# Mutating a nanobody against a DUF1890 domain-containing protein

Target sequence: MAEGQTPQPKTALLVLGCPQVPVQTSIALYLINRLKKAGISPVVAGNKAANTLLVVADQDRHYLGEVIDLDRAIGLITDGKRTFDLCFVFIHNDAGVSYAATMGAISKAKLYGLVYGEHFEEQAKKIDFPCTVVAAKAVHNPLPLKKAIDEVAPWAA

Starting nanobody (VHH) sequence: EVQLVESGGGLVKPGGSLRLSCAASGFSFSIYVMAWFRQAPGKEREFVSAIDKGDSTQYADSVKGRFTISRDNAKNSLYLQMNSLRAEDTAVYYCARSNWNGPSDSENRYPYWGQGTLVTVSS

Co-folded model of the target and the binder:
């Protein structure tokens, strides 16, 4: 660990709500891949639908590690039983903004709001708490959001 | 690609005024924190002013009351109105964008920068 610098992050939480916007699953798998290549252990905390889509898309577990229920993850963090260095919240609606606010309140993790979908600008404007915002329209085409994530390069600490 | 292009710099006498502009492209301008920094020759780059997506502003003490930051989201443009200019305001002025949600005077919160525009305040 370098003297006088923030320790390299070792763990990341990915928070996924309703997978209504098509790019959510593909970007989550992309982000998992990049985090793992950087030596960061990803954990997915999703609702049932989001978790099911990931598991089906990655049946051989080439990318996925631990997957837990979103409500369970919130409880574990609130109780101090789990901690993470990074937290990525997937935001395409008001629920996503609320999850990001919750994570900012209950965790010390460095918080990233990944904002996408048709109305991503409106959702980004609702974020009024400490957060690094990564935003792109990205509805069916994942490339604008992938590019925005790459420009921030959250795994390169 | 995030692009920030500053303009409006030039030579001005003490007590004069200038308006700097920053044309932004390649991103959704209205949702990001934007800032001005400046760097005088031989000095470290210093914070001037920042404005968030809700038009909340922050100013360095040295420019309060003389400089006004503003944004025009319809034109994807950031502005700095500089009044009552002094010799110590001579610097290259940089437009910057942050992903951080709120105005900040910390340079490391701004990963995106323009090339700068020179302001010279001299008799």
């Amino acid at each position: 660990m370098a003297e006088g610098q923030t320790p390299q992050p070792k763990t990341a939480l990915l928070v996924l709500g309703c997978p209504q916007v098509p790019v959510q699953t593909s970007i989550a798998l992309y982000l998992i891949n990049r985090l793992k290549k950087a030596g960061i252990s990803p954990v997915v905390a999703g609702n049932k639908a989001a978790n099911t889509l990931l598991v089906v898309a990655d049946q051989d577990r080439h990318y996925l590690g631990e997957v837990i229920d979103l409500d369970r993850a919130i409880g574990l963090i609130t109780d101090g039983k789990r901690t993470f260095d990074l937290c990525f919240v997937f935001i395409h609606n008001d629920a996503g903004v609320s999850y990001a606010a919750t994570m900012g309140a209950i965790s010390k993790a460095k918080l990233y709001g990944l904002v996408y979908g048709e109305h991503f600008e409106e959702q980004a404007k609702k974020i009024d708490f400490p957060c690094t915002v990564v935003a792109a329209k990205a509805v069916h085409n994942p490339l604008p959001l992938k590019k925005a994530i790459d420009e921030v390069a959250p795994w390169a600490a | 690609e995030v692009q920030l292009v500053e303009s409006g710099g030039g030579l001005v006498k003490p007590g004069g005024s200038l308006r700097l502009s920053c044309a932004a492209s390649g991103f959704s301008f209205s949702i990001y924190v934007m800032a001005w920094f400046r760097q005088a020759p031989g000095k470290e780059r210093e914070f001037v002013s920042a404005i968030d997506k809700g038009d909340s502003t922050q100013y360095a003490d040295s420019v309060k009351g003389r400089f006004t930051i503003s944004r025009d989201n319809a034109k994807n443009s950031l502005y700095l109105q500089m009044n009552s200019l002094r010799a110590e305001d001579t610097a290259v002025y940089y437009c910057a964008r942050s992903n951080w949600n709120g105005p900040s005077d910390s340079e490391n919160r701004y990963p995106y920068w323009g090339q700068g525009t020179l302001v010279t305040v001299s008799s």

The target site comprised a strand from Cys131 to Ala135, the loop residues Ile127, Phe129 and Pro130, and helical patches around Glu121 and Glu151. The binder's CDR1 and CDR2 met the Glu121 helix, while CDR3 lay along the loop and strand and reached Glu151. Numbering is sequential along each chain and follows no antibody scheme.

All structures were computer models, and all binding effects were predicted from them rather than measured. Each mutant was made from the best design so far and compared with it.

## S28M and I31R

In CDR1, binder Ser28 lay against target Phe120 and hydrogen-bonded to Glu121, while binder Ile31 rested on Glu121, Ala124 and Lys125. When S28M and I31R were evaluated together, the predicted effect on binding was strongly unfavorable. No reliable pose emerged. Longer side chains may have crowded the helix, but neither mutation could be singled out.

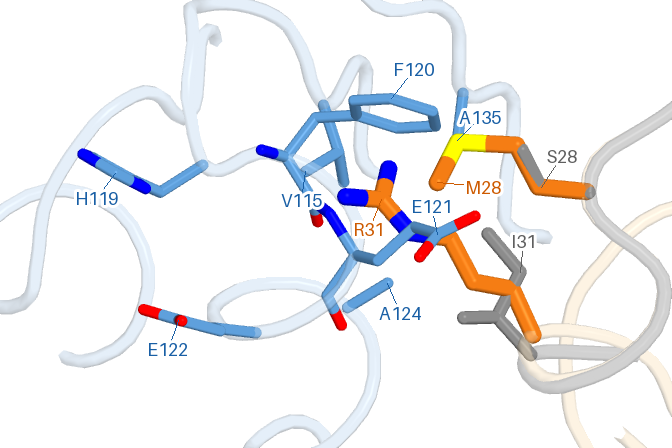
S28M and I31R overlaid on the earlier pose near target Phe120, Glu121 and Ala124, with old side chains gray, new ones orange and target residues blue. Throughout, dashed lines are the polar contacts of just the one model drawn; the text follows the consensus of the predictions, so the two can differ.

## Y32V and K53W

Binder Tyr32 in CDR1 hydrogen-bonded to the backbone of target Ala135. Lys53 in CDR2 did likewise with target Ile127 and leaned on Lys125. As a result of Y32V and K53W, predicted affinity decreased. The mutant could not be placed with confidence, perhaps because valine offers no side-chain hydrogen bond and tryptophan lacks lysine's flexible reach.

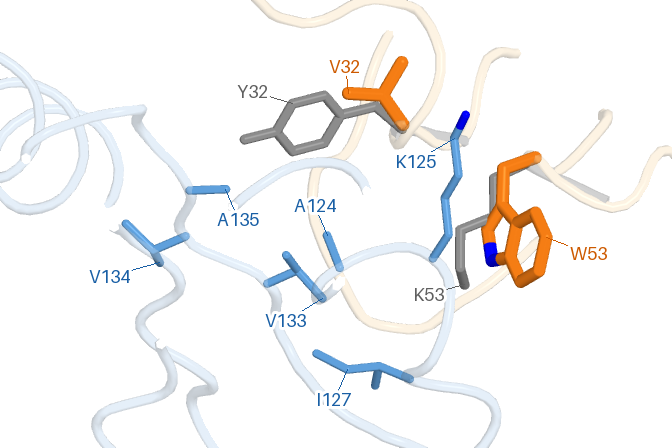
Y32V and K53W overlaid on the earlier pose near target Lys125, Ile127 and Ala135.

## G102V

Gly102 in CDR3 had no consistent contact with the target. With G102V in place, the binder was predicted to bind better, and the mutation was carried forward. Val102 settled against target Pro130, while binder Asn101 gained a hydrogen bond to the Cys131 backbone and stopped packing against Ile127. Covering the nonpolar proline ring with a small hydrophobic group probably helped.

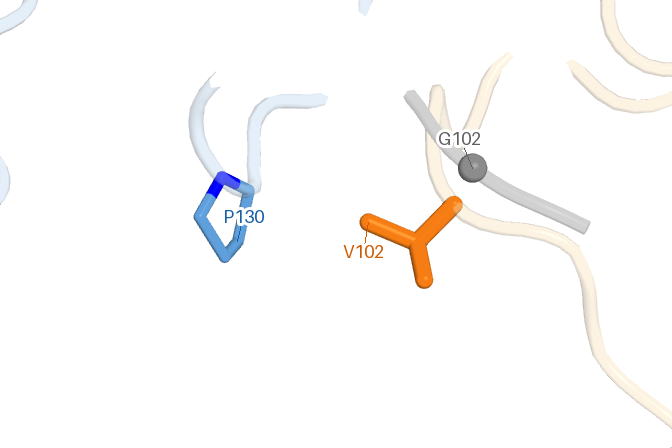
G102V beside target Pro130.

## Q58E

Q58E put a negative charge on CDR2, where Gln58 made no lasting target contact. The mutant was expected to bind about as tightly as the best design so far, and it was not kept. Glu58 also stayed clear of the target, which probably explained the indifference, although a hydrogen bond between binder Tyr112 and target Glu151 was lost.

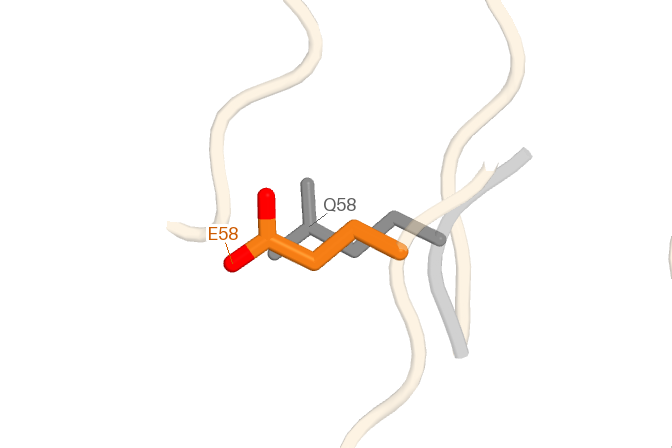
Q58E, with no target residue near enough to draw.

## I31L

Binder Ile31 sat against target Glu121, Ala124 and Lys125. If I31L was made, the prediction ran, the binder would bind worse. Leu31 touched the same residues, but binder Ser28 lost its contact with target Phe120, while binder Tyr112 gained packing against Glu151. Moving the side-chain branch outward may have altered how CDR1 sat on the helix, even with size and hydrophobicity conserved.

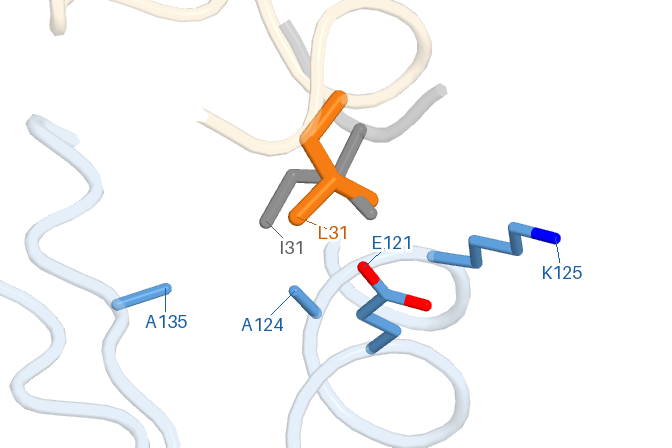
I31L among target Glu121, Ala124, Lys125 and Ala135.

## N99Y and W100V

In CDR3, Asn99 paired backbone to backbone with target Val133, and Trp100 covered target Pro130 and Cys131. N99Y and W100V were assessed as a pair, and the computed verdict was strongly unfavorable. Modelling gave no trustworthy pose. Added bulk beside the strand, loss of the broad indole ring, or both could have been responsible.

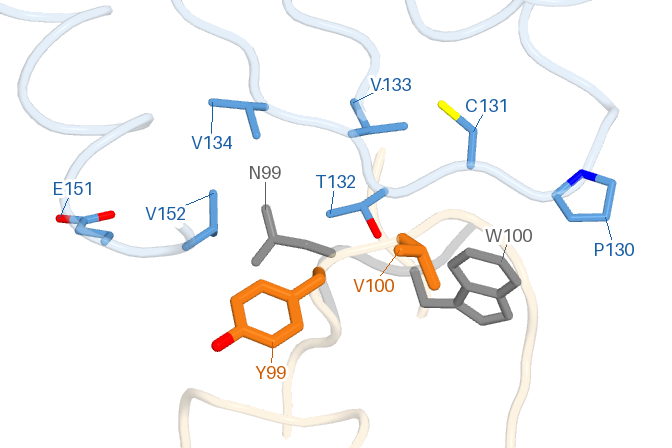
N99Y and W100V overlaid on the earlier pose near target Pro130, Cys131, Val133 and Val152.

## S30D and N101Y

Ser30 in CDR1 only grazed target Glu121 and Lys125, whereas Asn101 in CDR3 hydrogen-bonded to the target backbone at Ile127, Phe129 and Cys131. Following S30D and N101Y, modelled affinity fell sharply, and the binder's placement was uncertain. Tyrosine probably could not reproduce the compact amide's bonds, and aspartate may have been repelled by Glu121.

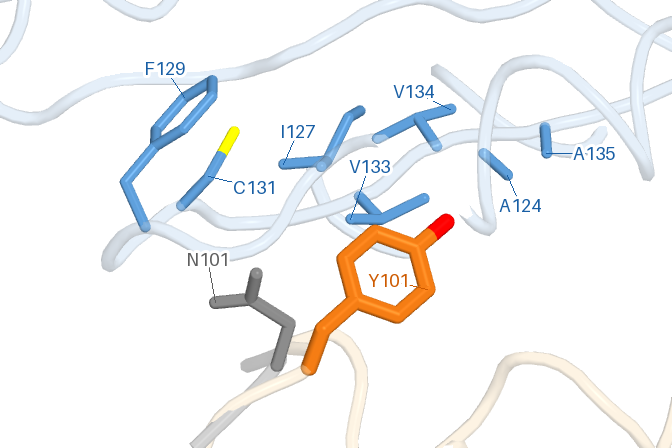
N101Y overlaid on the earlier pose near target Ile127, Phe129 and Cys131.

## Y32V

In the best design so far, binder Tyr32 just brushed target Val133 and Ala135. With Y32V alone, the binder was expected to bind worse. Val32 made no stable contact, suggesting that it was too short to reach the strand and that even tyrosine's light touch had been useful.

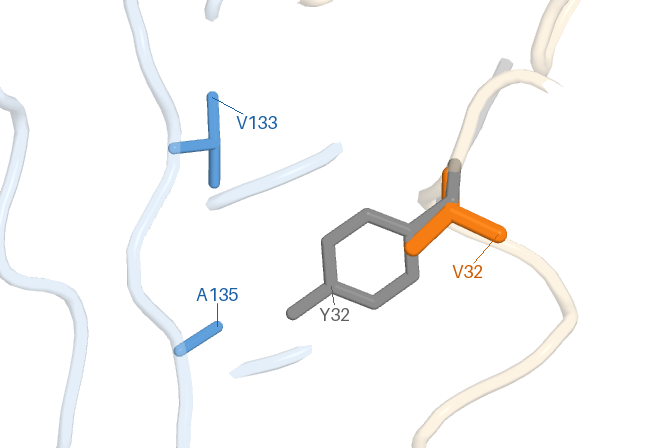
Y32V near target Val133 and Ala135.

## N101M

N101M replaced the binder amide that bonded to the backbone of target Ile127, Phe129 and Cys131. Taken alone, this mutant was predicted to bind far less tightly than the best design so far. It had no dependable pose. Backbone carbonyl and NH groups need polar partners when buried, and methionine, like tyrosine before it, apparently could not supply them in the same places.

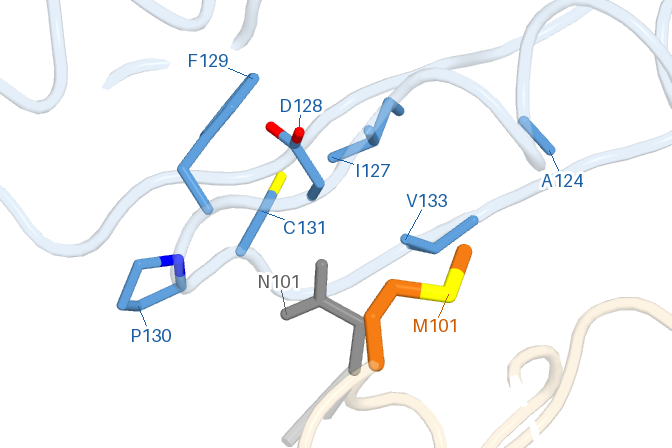
N101M overlaid on the earlier pose near target Ile127, Phe129, Pro130 and Cys131.

## W100N and S104T

Binder Trp100 lay over target Pro130 and Cys131, while Ser104, also in CDR3, had no regular partner on the target. If W100N and S104T were made, the binder was expected to bind much worse. No convincing pose was found. Trading a large aromatic surface for a small polar one seemed the likelier cause, though the mutations were not separated.

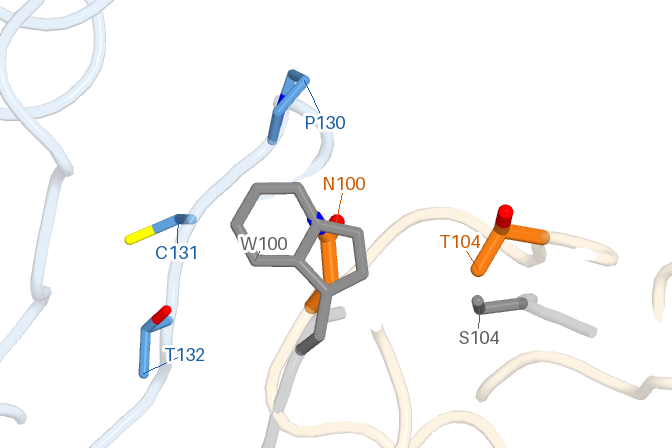
W100N and S104T with target Pro130, Cys131 and Thr132.

## Y32L

Binder Tyr32 skimmed target Val133 and Ala135. Y32L was evaluated for its effect on binding, and the prediction was unfavorable. The pose was too uncertain to read contacts from. Since neither valine nor leucine matched tyrosine, hydrophobicity alone seemed insufficient here, and the ring, its hydroxyl or both probably mattered.

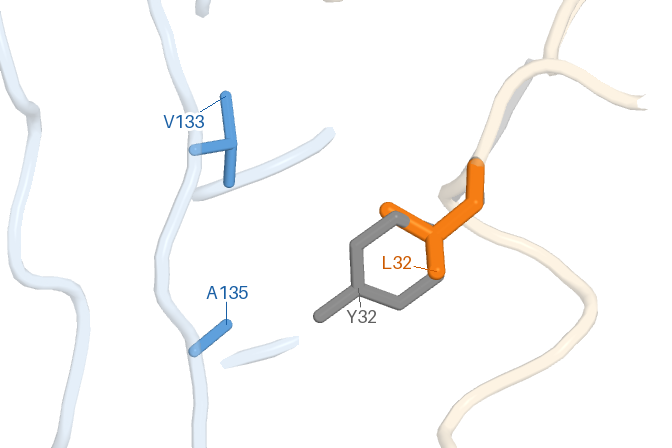
Y32L near target Val133 and Ala135.

## Q58L and S106D

Neither Gln58 in CDR2 nor Ser106 in CDR3 engaged the target steadily. As a result of Q58L and S106D, predicted affinity increased, and both joined G102V in the best design so far. Leu58 and Asp106 formed no persistent contacts either, so the interface did not explain the gain, and neither mutation could be given the credit.

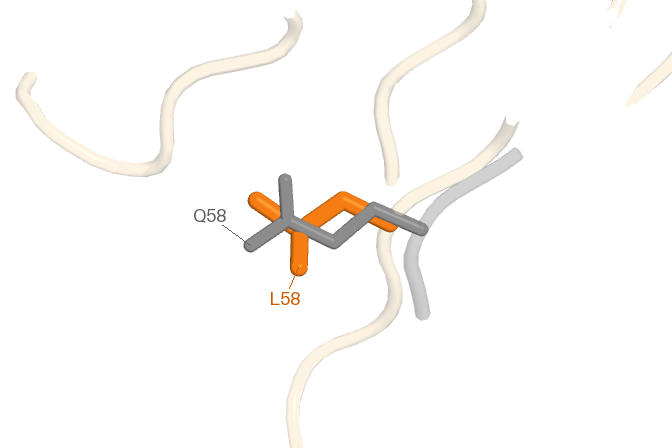
Q58L, with no target residue near enough to draw.

## S30R and K53P

Binder Ser30 lightly touched target Glu121 and Lys125, and binder Lys53 lay along Lys125 while bonding to the Ile127 backbone. With S30R and K53P in place, modelled binding was far worse, and no clear pose emerged. Proline lacks lysine's amino group and may have distorted CDR2, while arginine may have been unwelcome beside target Lys125.

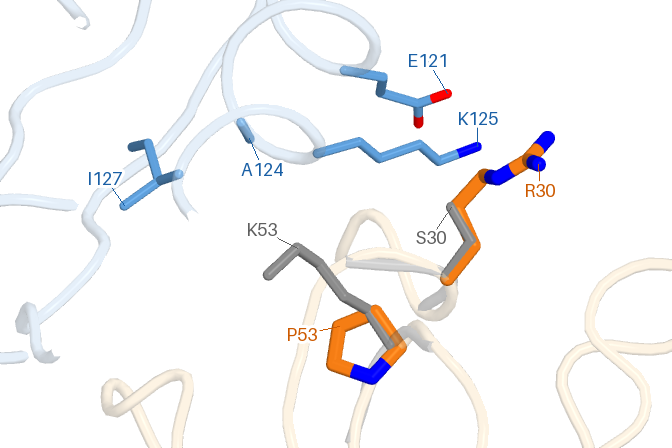
S30R and K53P overlaid on the earlier pose near target Glu121, Lys125 and Ile127.

## N99L

Binder Asn99 held the backbone of target Val133 through both its own backbone and its side chain. Taken alone, the N99L mutant was expected to bind less tightly than the best design so far. Leu99 kept the backbone pairing and pressed against target Thr132 and Val152, but the side-chain hydrogen bond was gone. The added nonpolar contact apparently did not repay that loss.

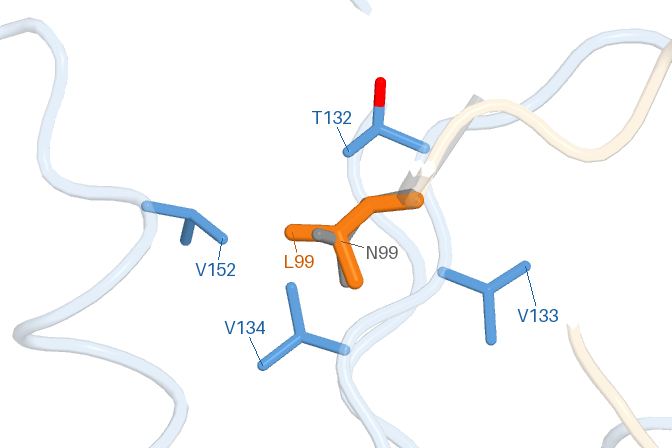
N99L beside target Thr132, Val133, Val134 and Val152.

## P111L and Y112W

At the end of CDR3, Pro111 had no sustained target contact and Tyr112 rested on target Glu151. If P111L and Y112W were made, the binder was predicted to bind better, so both were carried forward. Trp112 still lay against Glu151, and Leu111 just reached Glu151 and Val152. A broader ring, the new leucine contact or relief of proline's backbone restraint could each have contributed.

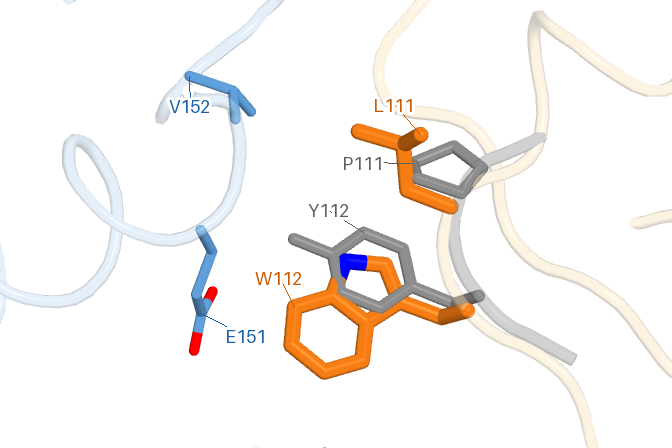
P111L and Y112W beside target Glu151 and Val152.

## S28G and V102Y

Binder Ser28 contacted target Phe120 and hydrogen-bonded to Glu121, and binder Val102 covered target Pro130. S28G and V102Y were evaluated together, and the computed effect was strongly unfavorable. Tyr102 packed against Phe129 and Pro130 and bonded to the backbone of target Asp128, but Gly28 kept only a faint contact with Glu121. Losing serine's hold on the helix may have outweighed the new contacts, although tyrosine could also have carried a cost.

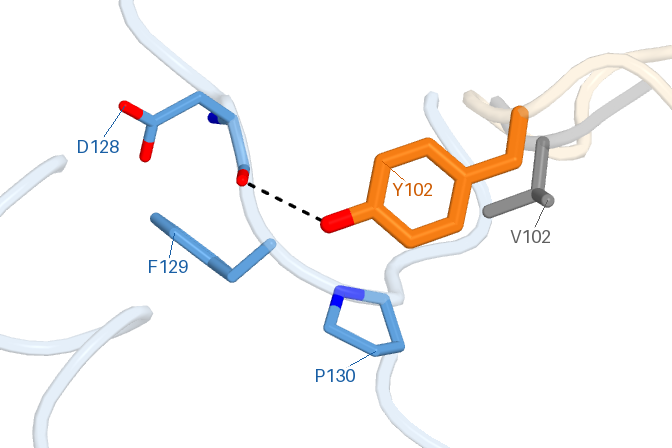
V102Y beside target Asp128, Phe129 and Pro130.

## N99F and W112Y

Binder Asn99 bonded to target Val133 and by now also touched Val152, while binder Trp112 rested on Glu151. As a result of N99F and W112Y, predicted affinity dropped steeply. Phe99 kept the backbone pairing and met target Thr132 and Val152, but lost the side-chain bond, as leucine had. Tyr112 packed against and hydrogen-bonded to Glu151, and binder Asn101 gained contact with Val133. These additions seemingly could not offset losing the amide, the indole or both.

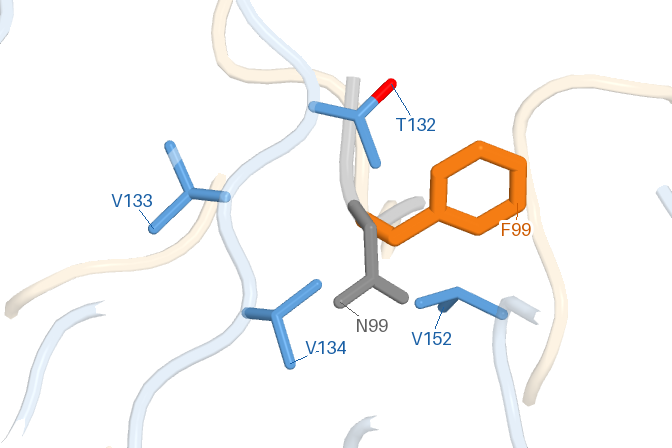
N99F beside target Thr132, Val133, Val134 and Val152.

## W100L

Binder Trp100 spanned target Pro130 and Cys131. With W100L in place, the binder was predicted to bind worse. Leu100 only grazed Cys131 and Thr132, binder Asn99 lost contact with target Val152, and binder Arg109 came near the similarly charged target Lys110. Leucine was probably too small to stand in for the indole, consistent with the pairs containing valine or asparagine here.

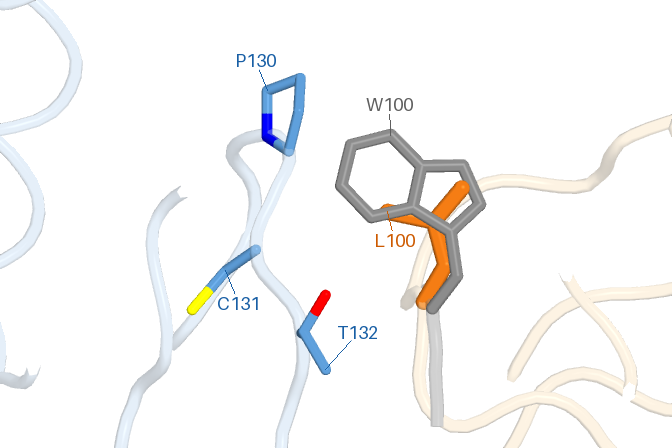
W100L beside target Pro130, Cys131 and Thr132.

## The resulting design

The best design overall carried Q58L, G102V, S106D, P111L and Y112W. Its predicted binding was far better than that of the starting nanobody, and its interface was modelled with moderate confidence.

Final sequence: EVQLVESGGGLVKPGGSLRLSCAASGFSFSIYVMAWFRQAPGKEREFVSAIDKGDSTLYADSVKGRFTISRDNAKNSLYLQMNSLRAEDTAVYYCARSNWNVPSDDENRYLWWGQGTLVTVSS

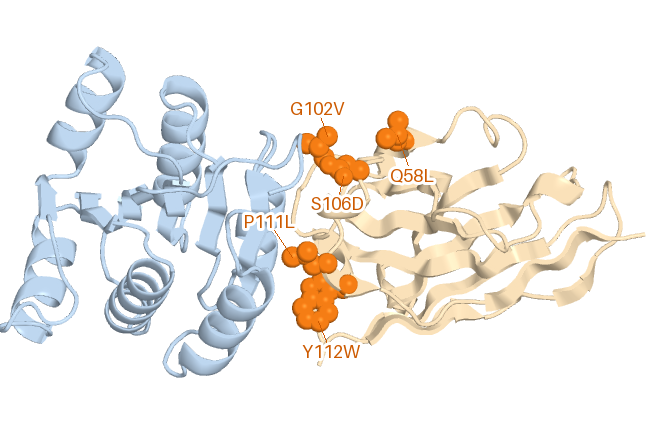
The final complex, with the target pale blue, the binder pale orange and the side chains that differ from the start as orange spheres.

## What this target wants from a binder

The predictions favored a CDR3 that paired with the target's strand and offered small polar side chains to its backbone. Binder Asn99 served target Val133, and binder Asn101 served Phe129 and Cys131. Around these bonds, the models preferred nonpolar cover, with a broad tryptophan at binder position 100 and a compact valine at 102, both against target Pro130. Binder Leu111 and Trp112 were favored as a pair near target Glu151, and Leu58 with Asp106 was favored for reasons the contacts did not reveal.

On the CDR1 and CDR2 side, the predictions favored keeping Ile31 against the helix and Tyr32 within reach of target Ala135. They also supported the hydrogen-bonding side chains of binder Ser28 and Lys53, though these were changed only in double mutants.

The predictions argued against replacing either asparagine with a hydrophobic or aromatic residue, shrinking Trp100 or Tyr32, or assuming that leucine could stand in for Ile31. They favored adding modest packing at the edges of the interface while leaving its central backbone hydrogen bonds in place.